The starting design is an antibody variable fragment set against a bacterial HPt domain-containing protein, where it straddles the end of a helix and the short loop that follows.

Target sequence: MEWVDRKVLQQLAEDIGPDMLPVVIAVFIEEVGEQLSQLRPLYEQGEWEALARVAHSMKSSCGSYGAMTSYQQVMALEMASKQADVAEAERQLQLLEASLPQVLAFLTDYQ

Starting design: VH: DVQLQESGPGLVKPSQSLSLTCTVTGYSITRNYFLNWIRQFPGNKLEWMGYIINDEIINYNPSLKSRISITRDTSKNQFFLQLNSVTTEDTATYYCAIYESYTYYWGQGTLVTVSA VL: DIVLTQSPTIMSVSPGEKVTLTCSASSSSIGSYLYWYQQKPGSSPKVWIYSASKLASGVPARFSGSGSGTSYSLTISSMEAEDAASYFCLQIFNSPKTFGGGTKLELK

The two are predicted to dock like this:
């Protein structure tokens, strides 16, 4: 399974210049890594509105970098959070805790 | 050890603002902790007032939303409560607390009396 | 707001007796987002039970928590003198987070 669509990254490099791609990837890795670390505590604290907001931001980021599996998972987490669907939110959170580290590892090595 | 200590004036006049500081030692508040204020009224009723994680994720009790502000200063490892337009009904023991992994680290509490 | 009602307000129990404290919720949606706090006079509250049924670190095994839907309980299998305290339930499922009114547990 490829965690990141290389065509999306290639298009991004063409759009911003190849020299800028490592810079924006580094920002993505730091920002998404921090957001991932917030998801479990927000879920634990029943902070559904905040959880939905963080998931929404992560959805935009994942889509922009071609991380489409994680994109679908944060979209489902956002929807579950808006509904306070505890079981679905935990299911998607577990999936993200498995998938996002793989996305970050892929992007770390992409250069 | 995580330790929290509340500080501020113990007496505030009606219509003024109540300002408290929570000083944290043993952990950095930049680690995205839930930084909470809770108060306990005479008669022991507890009320959650709000929390801040960072400057973008803040949650206030709706009953206080027009009067409350919670802020932090990461360089001093402190976070703050401001409650505006106080009345005698705001007399309580005020606690700061930090959430981590299904537990809360509480300060010892500080009594604030609102009286003319 | 989710209202938590604790009964009784005060309970006196002899050493060795089983104790059951109850917390009734105005909503069935809380699930496991329920805490129990213990507070002794002059001290801040301490997390005693989290996730409705899990004991906080250092809590004696004679304590247990149970419940779901609208009914939650804290049980002490055999009352000891050190268990005399006030106990509060807290729901964190929905904002604002709300506490029950508390039960003061006294030793006879």
């Amino acid at each position: 399974m490829e965690w990141v669509d290389r065509k999306v990254l290639q298009q991004l490099a063409e759009d911003i210049g190849p020299d800028m791609l490592p810079v924006v990837i580094a920002v993505f890795i730091e920002e998404v890594g921090e957001q991932l670390s917030q998801l479990r505590p927000l879920y634990e604290q029943g902070e559904w509105e905040a959880l939905a907001r963080v998931a929404h931001s992560m959805k935009s980021s994942c889509g922009s970098y071609g991380a489409m599996t994680s994109y679908q998972q944060v979209m489902a987490l956002e929807m579950a959070s808006k509904q306070a669907d505890v079981a679905e939110a935990e299911r998607q959170l577990q999936l993200l805790e498995a998938s996002l580290p793989q996305v970050l590892a892929f992007l770390t090595d992409y250069q | 050890d995580v330790q929290l200590q509340e500080s501020g004036p113990g007496l505030v006049k009606p219509s003024q603002s109540l300002s408290l500081t929570c000083t944290v030692t043993g952990y950095s508040i930049t680690r995205n902790y839930f930084l909470n204020w809770i108060r306990q009224f005479p008669g022991n009723k507890l009320e959650w007032m709000g929390y801040i994680i960072n400057d973008e994720i803040i949650n206030y009790n709706p009953s206080l939303k027009s009067r409350i502000s919670i802020t932090r200063d990461t360089s001093k490892n402190q976070f703050f409560l401001q409650l505006n337009s106080v009345t005698t009904e705001d007399t309580a023991t005020y606690y700061c607390a930090i959430y981590e992994s299904y537990t809360y680290y509480w300060g010892q509490g500080t009594l604030v009396t609102v009286s003319a | 707001d989710i209202v938590l009602t604790q009964s009784p307000t005060i309970m006196s129990v002899s050493p060795g007796e089983k104790v059951t404290l109850t917390c009734s919720a105005s909503s069935s949606s809380i699930g496991s987002y329920l805490y129990w706090y213990q507070q002794k006079p002059g001290s801040s509250p301490k997390v005693w039970i989290y996730s409705a049924s899990k004991l906080a670190s250092g809590v004696p095994a004679r304590f247990s928590g149970s419940g779901s839907g609208t009914s939650y309980s804290l049980t002490i299998s055999s009352m000891e003198a050190e268990d005399a305290a006030s106990y509060f339930c807290l729901q964190i499922f929905n904002s604002p987070k709300t506490f029950g009114g508390g039960t003061k547990l006294e030793l006879k």

The prefixes H: and L: mark the antibody's heavy and light chains, each numbered sequentially, and target residues have no prefix. The heavy chain lies along the helix from E34 to Q45 and reaches E47 in the loop, while the light chain covers Y43 to W48, along with A84 and V86. All structures and outcomes here are computed predictions from a model of the interface, not measurements.

## Candidate 1: L:33

The replacement is Y to W at position L:33, in CDR-L1. The tyrosine hydrogen-bonds to the backbone of Y43 and rests against E44, G46, W48 and V86. The change is predicted to be severely damaging, and no reliable pose emerges. Tryptophan is bulkier and lacks the hydroxyl, so it probably cannot reproduce that fit.

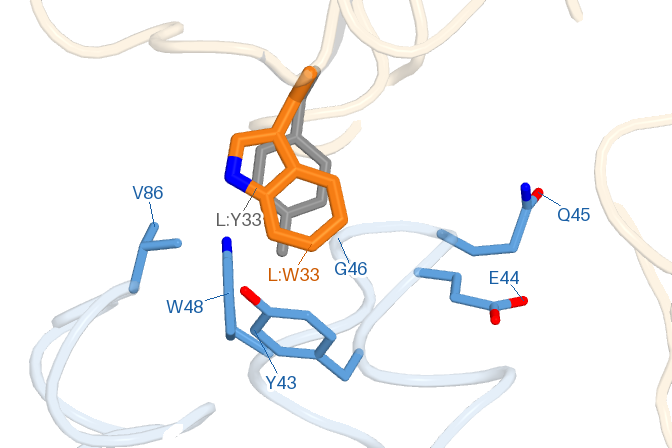
Y to W at L:33, overlaid on the earlier pose near Y43, E44 and W48, with the old side chain gray, the new one orange and target residues blue. Dashes in these pictures mark polar contacts in a single prediction; the text goes by what most predictions agree on, which may be fewer bonds.

## Candidate 2: H:104

In CDR-H3, Y to F at position H:104 changes a residue that hydrogen-bonds to Q45. The candidate comes out far behind in the prediction and cannot be placed with confidence. Only a hydroxyl is removed, which suggests that its bond to Q45 matters in this design.

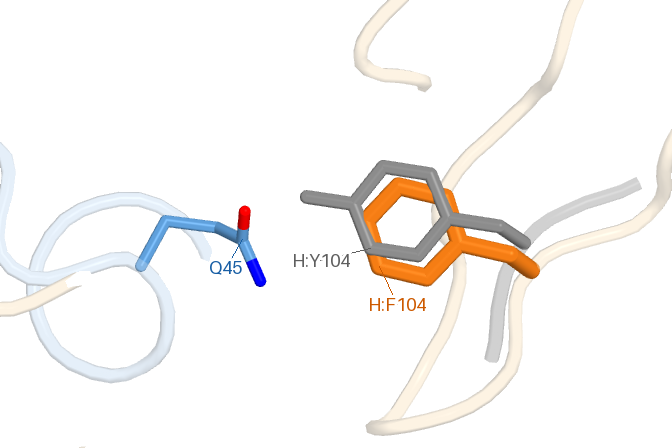
Y to F at H:104, beside Q45.

## Candidate 3: H:57

I to Q at position H:57 alters a CDR-H2 residue that only grazes Q38, A50, R53 and V54. This is expected to hurt. The pose becomes uncertain, and such faint original contacts do little to explain the loss.

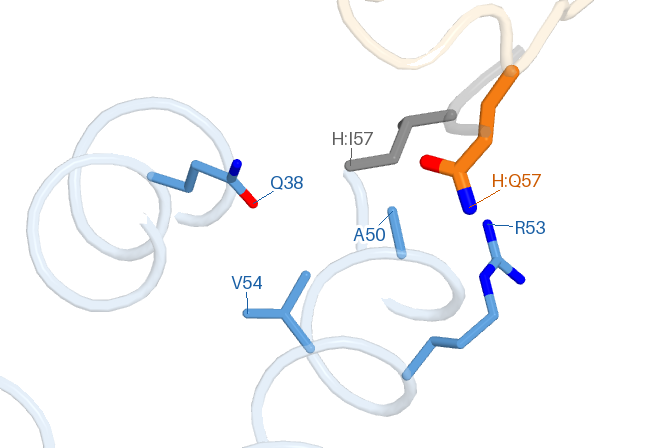
I to Q at H:57, with Q38, A50, R53 and V54.

## Candidate 4: L:92 and L:93

Two CDR-L3 replacements come together: I to V at position L:92, which packs against Q45, and F to L at position L:93, which lies on W48 and A84. The pair is predicted to bind more weakly, with no dependable pose. Both side chains shrink and may cover the target less well, though their effects cannot be separated.

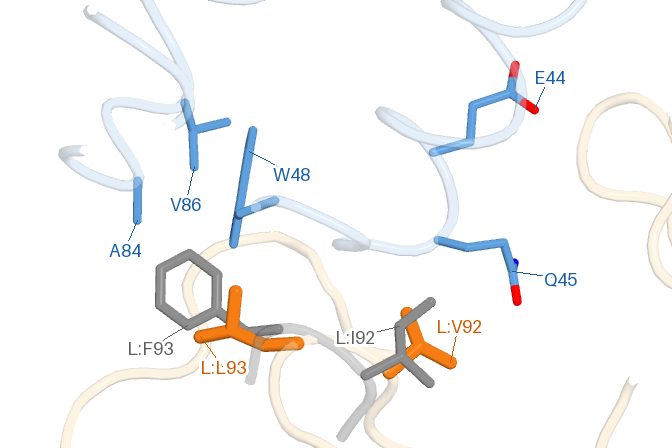
I to V at L:92 and F to L at L:93, near Q45, W48 and A84.

## Candidate 5: H:104 and L:93

Y to H at position H:104 accompanies F to Y at position L:93. The old residues bond to Q45 and contact W48 and A84, respectively. The prediction puts this candidate behind and leaves its placement unresolved. Histidine may fall short of Q45, or the added hydroxyl may sit poorly near W48.

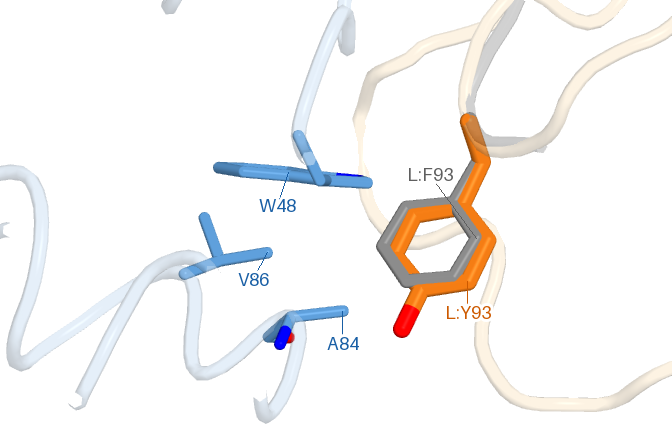
F to Y at L:93, overlaid on the earlier pose near W48, A84 and V86.

## Candidate 6: L:93

F to E at position L:93 exchanges the ring lying on W48 and A84 for a carboxylate. It is expected to hurt badly, and the model settles on no pose. A charge is probably costly against this nonpolar patch, especially with acidic target residues nearby.

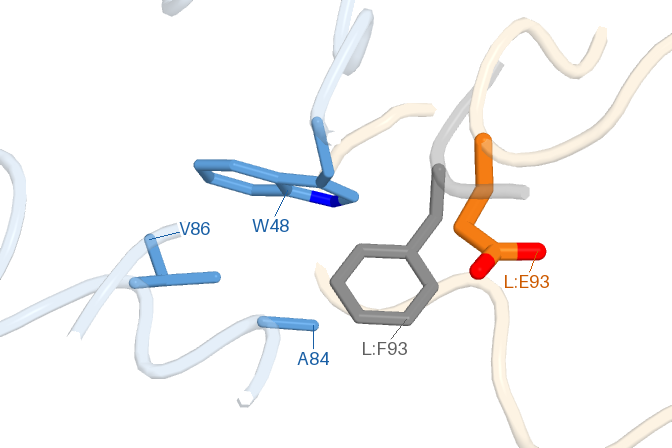
F to E at L:93, facing W48, A84 and V86.

## Candidate 7: H:34 and L:33

F to S at position H:34 is paired with Y to T at position L:33. The phenylalanine, in CDR-H1, covers P41, L42, Q45 and E47, while the tyrosine bonds to the Y43 backbone and touches E44, G46, W48 and V86. Much weaker binding is predicted, without a trustworthy pose. Trading both rings for short polar groups likely strips away too much contact.

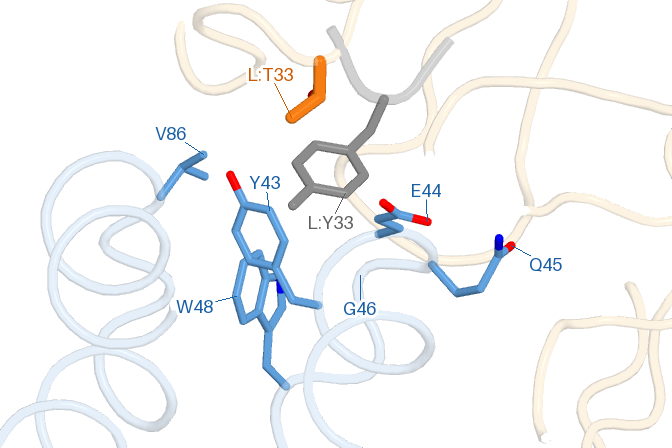
Y to T at L:33, near Y43, E44, G46, W48 and V86.

## Candidate 8: H:101

S to Y at position H:101 enlarges a CDR-H3 residue that just brushes E44. The replacement is predicted to be highly damaging. No clear arrangement is found, perhaps because the ring crowds the target or distorts its own loop.

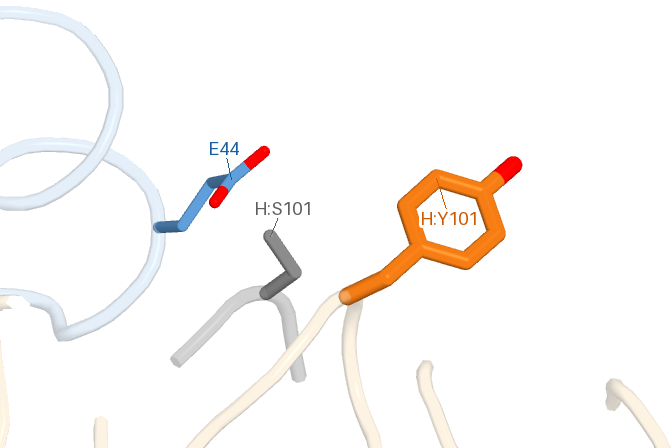
S to Y at H:101, next to E44.

## Candidate 9: H:33 and L:92

This candidate combines Y to Q at position H:33, which has no lasting target contact, with I to L at position L:92, which packs against Q45. It comes out ahead in the prediction and becomes the current lead, carrying both replacements forward.

H:Q33 makes no stable contact either, and L:L92 still meets Q45, but H:N32 gains a hydrogen bond to S37. A small adjustment of CDR-H1 is plausible, though neither replacement can be credited alone.

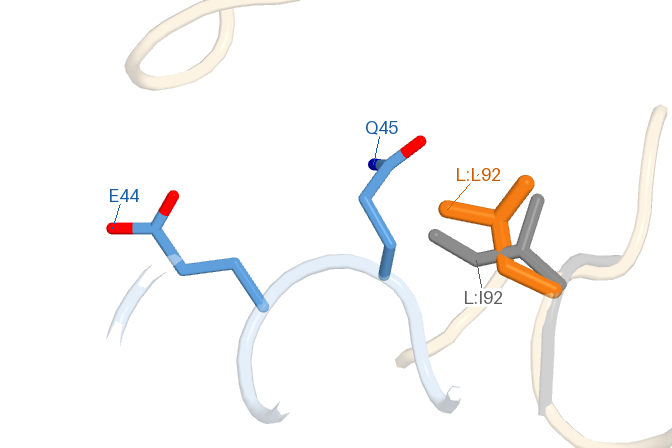
I to L at L:92, with E44 and Q45.

## Candidate 10: H:51

Y to R at position H:51 changes a CDR-H2 residue that both hydrogen-bonds to E47 and packs against it. Binding is predicted to be weaker than for the current lead.

The arginine finds no steady partner, and the pose shifts. H:F34 and H:N59 lose E47, and H:N32 loses S37. Opposite charge is apparently no substitute for the tyrosine's geometry.

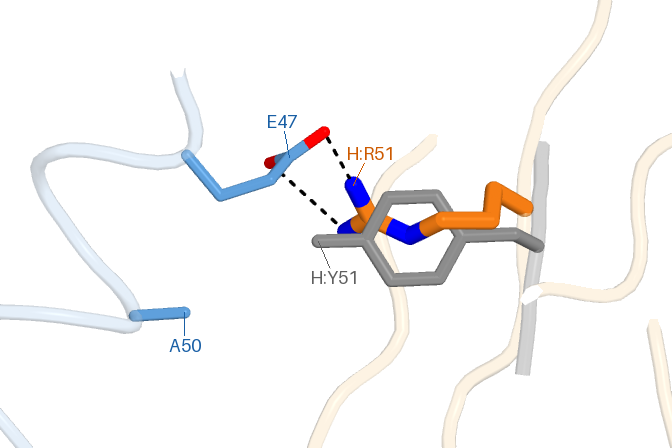
Y to R at H:51, near E47 and A50.

## Candidate 11: H:34

F to L at position H:34 trims the side chain covering P41, L42, Q45 and E47. The replacement is predicted to be advantageous and joins the current lead.

Leucine keeps only P41 and Q45, but new packing appears around it: H:I53 on L42, H:Y99 on E44 and L:K97 on Q45. A smaller, still hydrophobic residue seems to let its neighbors settle closer.

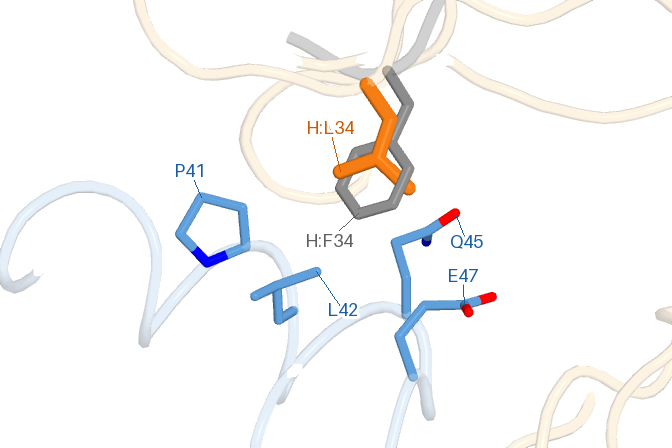
F to L at H:34, with P41, L42, Q45 and E47.

## Candidate 12: H:53 and H:99

I to F at position H:53 comes with Y to F at position H:99. The isoleucine touches L42, and the CDR-H3 tyrosine hydrogen-bonds to E44 and packs against E44 and Q45. The pair falls far behind in the prediction.

H:F53 spreads over Q38, P41 and L42, while H:F99 retains only Q45. L:K97 gains a bond to the Q45 backbone, but L:Y33 and L:L92 lose their packing on that residue. The missing bond to E44 is a possible cause.

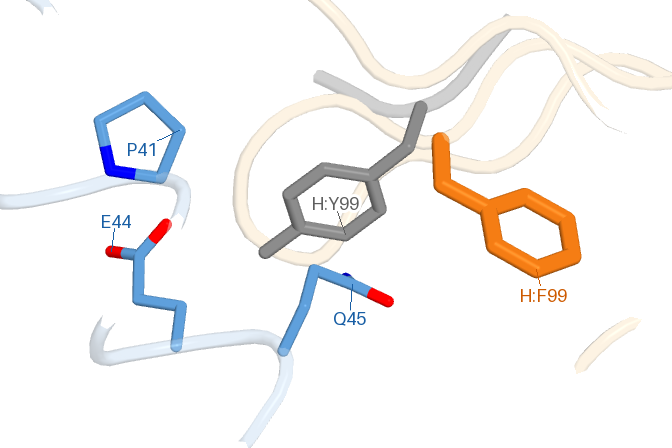
Y to F at H:99, with P41, E44 and Q45.

## Candidate 13: H:32

N to I at position H:32 alters a residue that, in the current lead, hydrogen-bonds to S37 and Q38 and packs against Q38. The change is expected to hurt.

Isoleucine touches E34, S37 and Q38 but bonds to none, and L:Y33 loses contact with Q45. This polar face of the helix appears to prefer a polar partner.

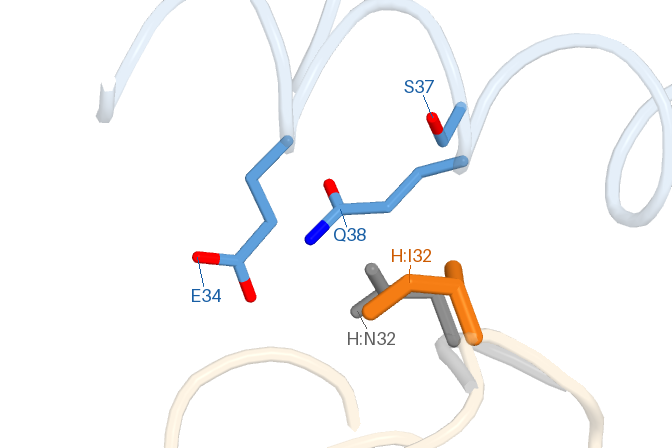
N to I at H:32, beside E34, S37 and Q38.

## Candidate 14: H:51 and H:54

The replacements are Y to P at position H:51, the partner of E47, and N to P at position H:54, which lightly touches Q38. Together they are predicted to be damaging.

H:P54 packs against Q38, but H:P51 hardly reaches E47. Contacts around Q45 are reshuffled, with L:Y35 gaining a hydrogen bond as L:Y33 and L:K97 lose packing. The lost hold on E47 may be responsible, or the prolines may strain CDR-H2.

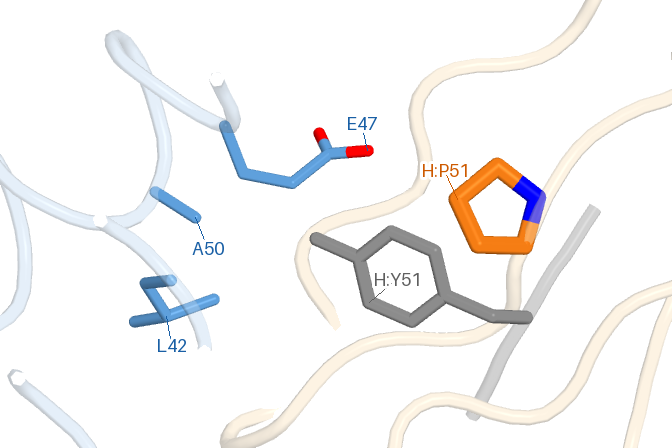
Y to P at H:51, near L42, E47 and A50.

## Candidate 15: H:99

Y to F at position H:99 is now made alone, on the tyrosine that bonds to E44 and packs against E44 and Q45. It is predicted to bind far more weakly, and no convincing pose remains. The current lead seems to depend on this hydroxyl, whose loss could also account for candidate 12.

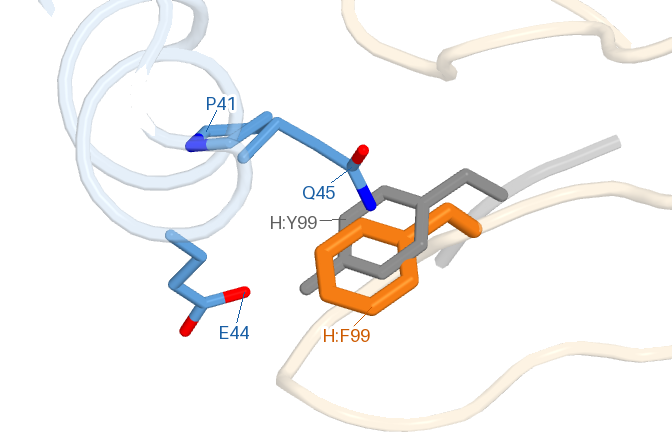
Y to F at H:99, near P41, E44 and Q45.

## Candidate 16: H:99 and L:33

Y to F at position H:99, which bonds to E44, is combined with Y to R at position L:33, which bonds to the Y43 backbone and now packs against Q45, G46, W48 and V86. The combination is expected to help, and both replacements enter the current lead.

L:R33 packs against Y43 and E44, hydrogen-bonding to both backbones and to the Y43 side chain. H:F99 packs against Q45 and bonds to it through backbone. L:S95 gains bonds to G46 and E47, while H:Y102 leaves E44, and H:Y104 and L:L92 leave Q45.

Since H:F99 alone is damaging in the prediction, the arginine appears to compensate, plausibly by engaging the exposed carbonyls at the helix end. Its effect without H:F99 is untested.

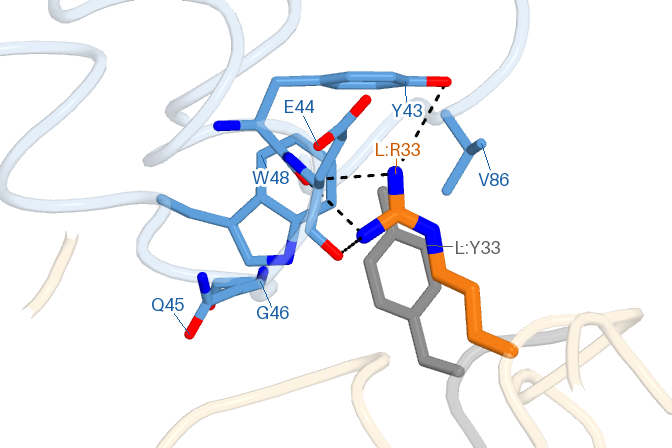
Y to R at L:33, with Y43, E44, Q45, G46, W48 and V86.

## Candidate 17: H:51 and H:54

Y to F at position H:51 is joined by N to R at position H:54. The tyrosine packs against L42 and E47 and bonds to E47, while the asparagine skims Q38. The prediction places this candidate far behind the current lead.

H:F51 keeps the packing but loses the bond, and H:F99 and L:K97 lose their bonds to Q45. New salt bridges, from H:R54 to E31 and L:K97 to E47, do not make up the difference. The missing hydroxyl is a likely contributor, although the arginine may share responsibility.

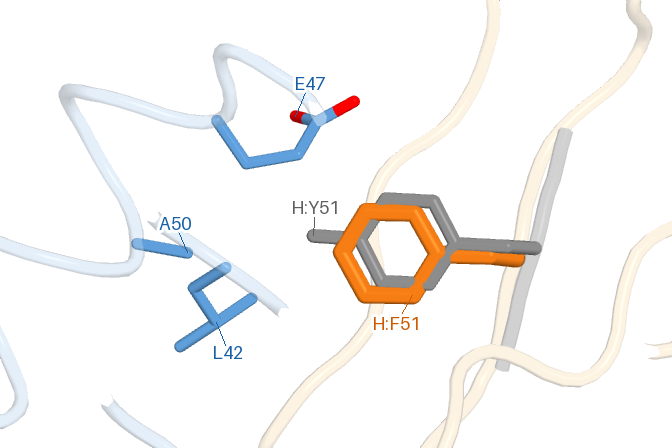
Y to F at H:51, with L42, E47 and A50.

## What the target favors

Candidate 16 is the best overall, with a confidently modelled interface and much tighter predicted binding than the start. It carries H:Q33, H:L34, H:F99, L:R33 and L:L92.

Final design: VH: DVQLQESGPGLVKPSQSLSLTCTVTGYSITRNQLLNWIRQFPGNKLEWMGYIINDEIINYNPSLKSRISITRDTSKNQFFLQLNSVTTEDTATYYCAIFESYTYYWGQGTLVTVSA VL: DIVLTQSPTIMSVSPGEKVTLTCSASSSSIGSRLYWYQQKPGSSPKVWIYSASKLASGVPARFSGSGSGTSYSLTISSMEAEDAASYFCLQLFNSPKTFGGGTKLELK

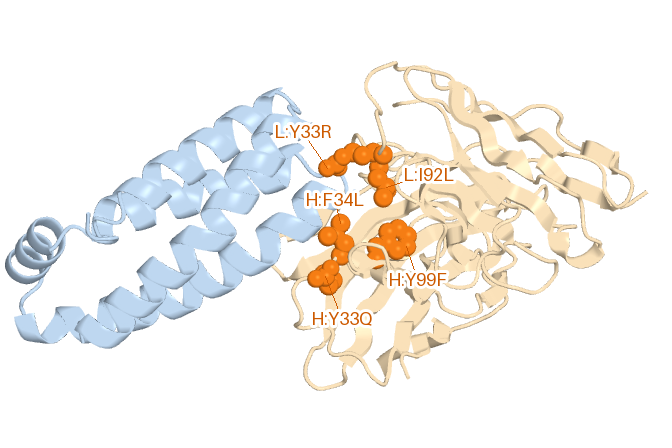
The final complex, with the target pale blue, the binder pale orange and side chains that differ from the start as orange spheres.

The predictions favor a network of hydrogen bonds around the helix end and loop, from Y43 to W48. Arginine at L:33, paired with phenylalanine at H:99, engages Y43 and E44, while H:F99 and L:K97 hold Q45. The backbones of L:L92 and L:S95 meet G46, and E47 takes bonds from H:Y51, H:N59 and L:S95. Further along the helix, E34, S37 and Q38 suit a small polar residue such as H:N32.

Nonpolar contacts need the appropriate size: leucine at H:34 over P41, isoleucine at H:53 on L42, and phenylalanine at L:93 near W48 and V86. The predictions discourage bulk at H:101, tryptophan at L:33, glutamine at H:57 and an acid at L:93. They also argue against removing the hydroxyl at H:51, H:99 or H:104 unless other hydrogen bonds compensate, and an added salt bridge is no guarantee of that.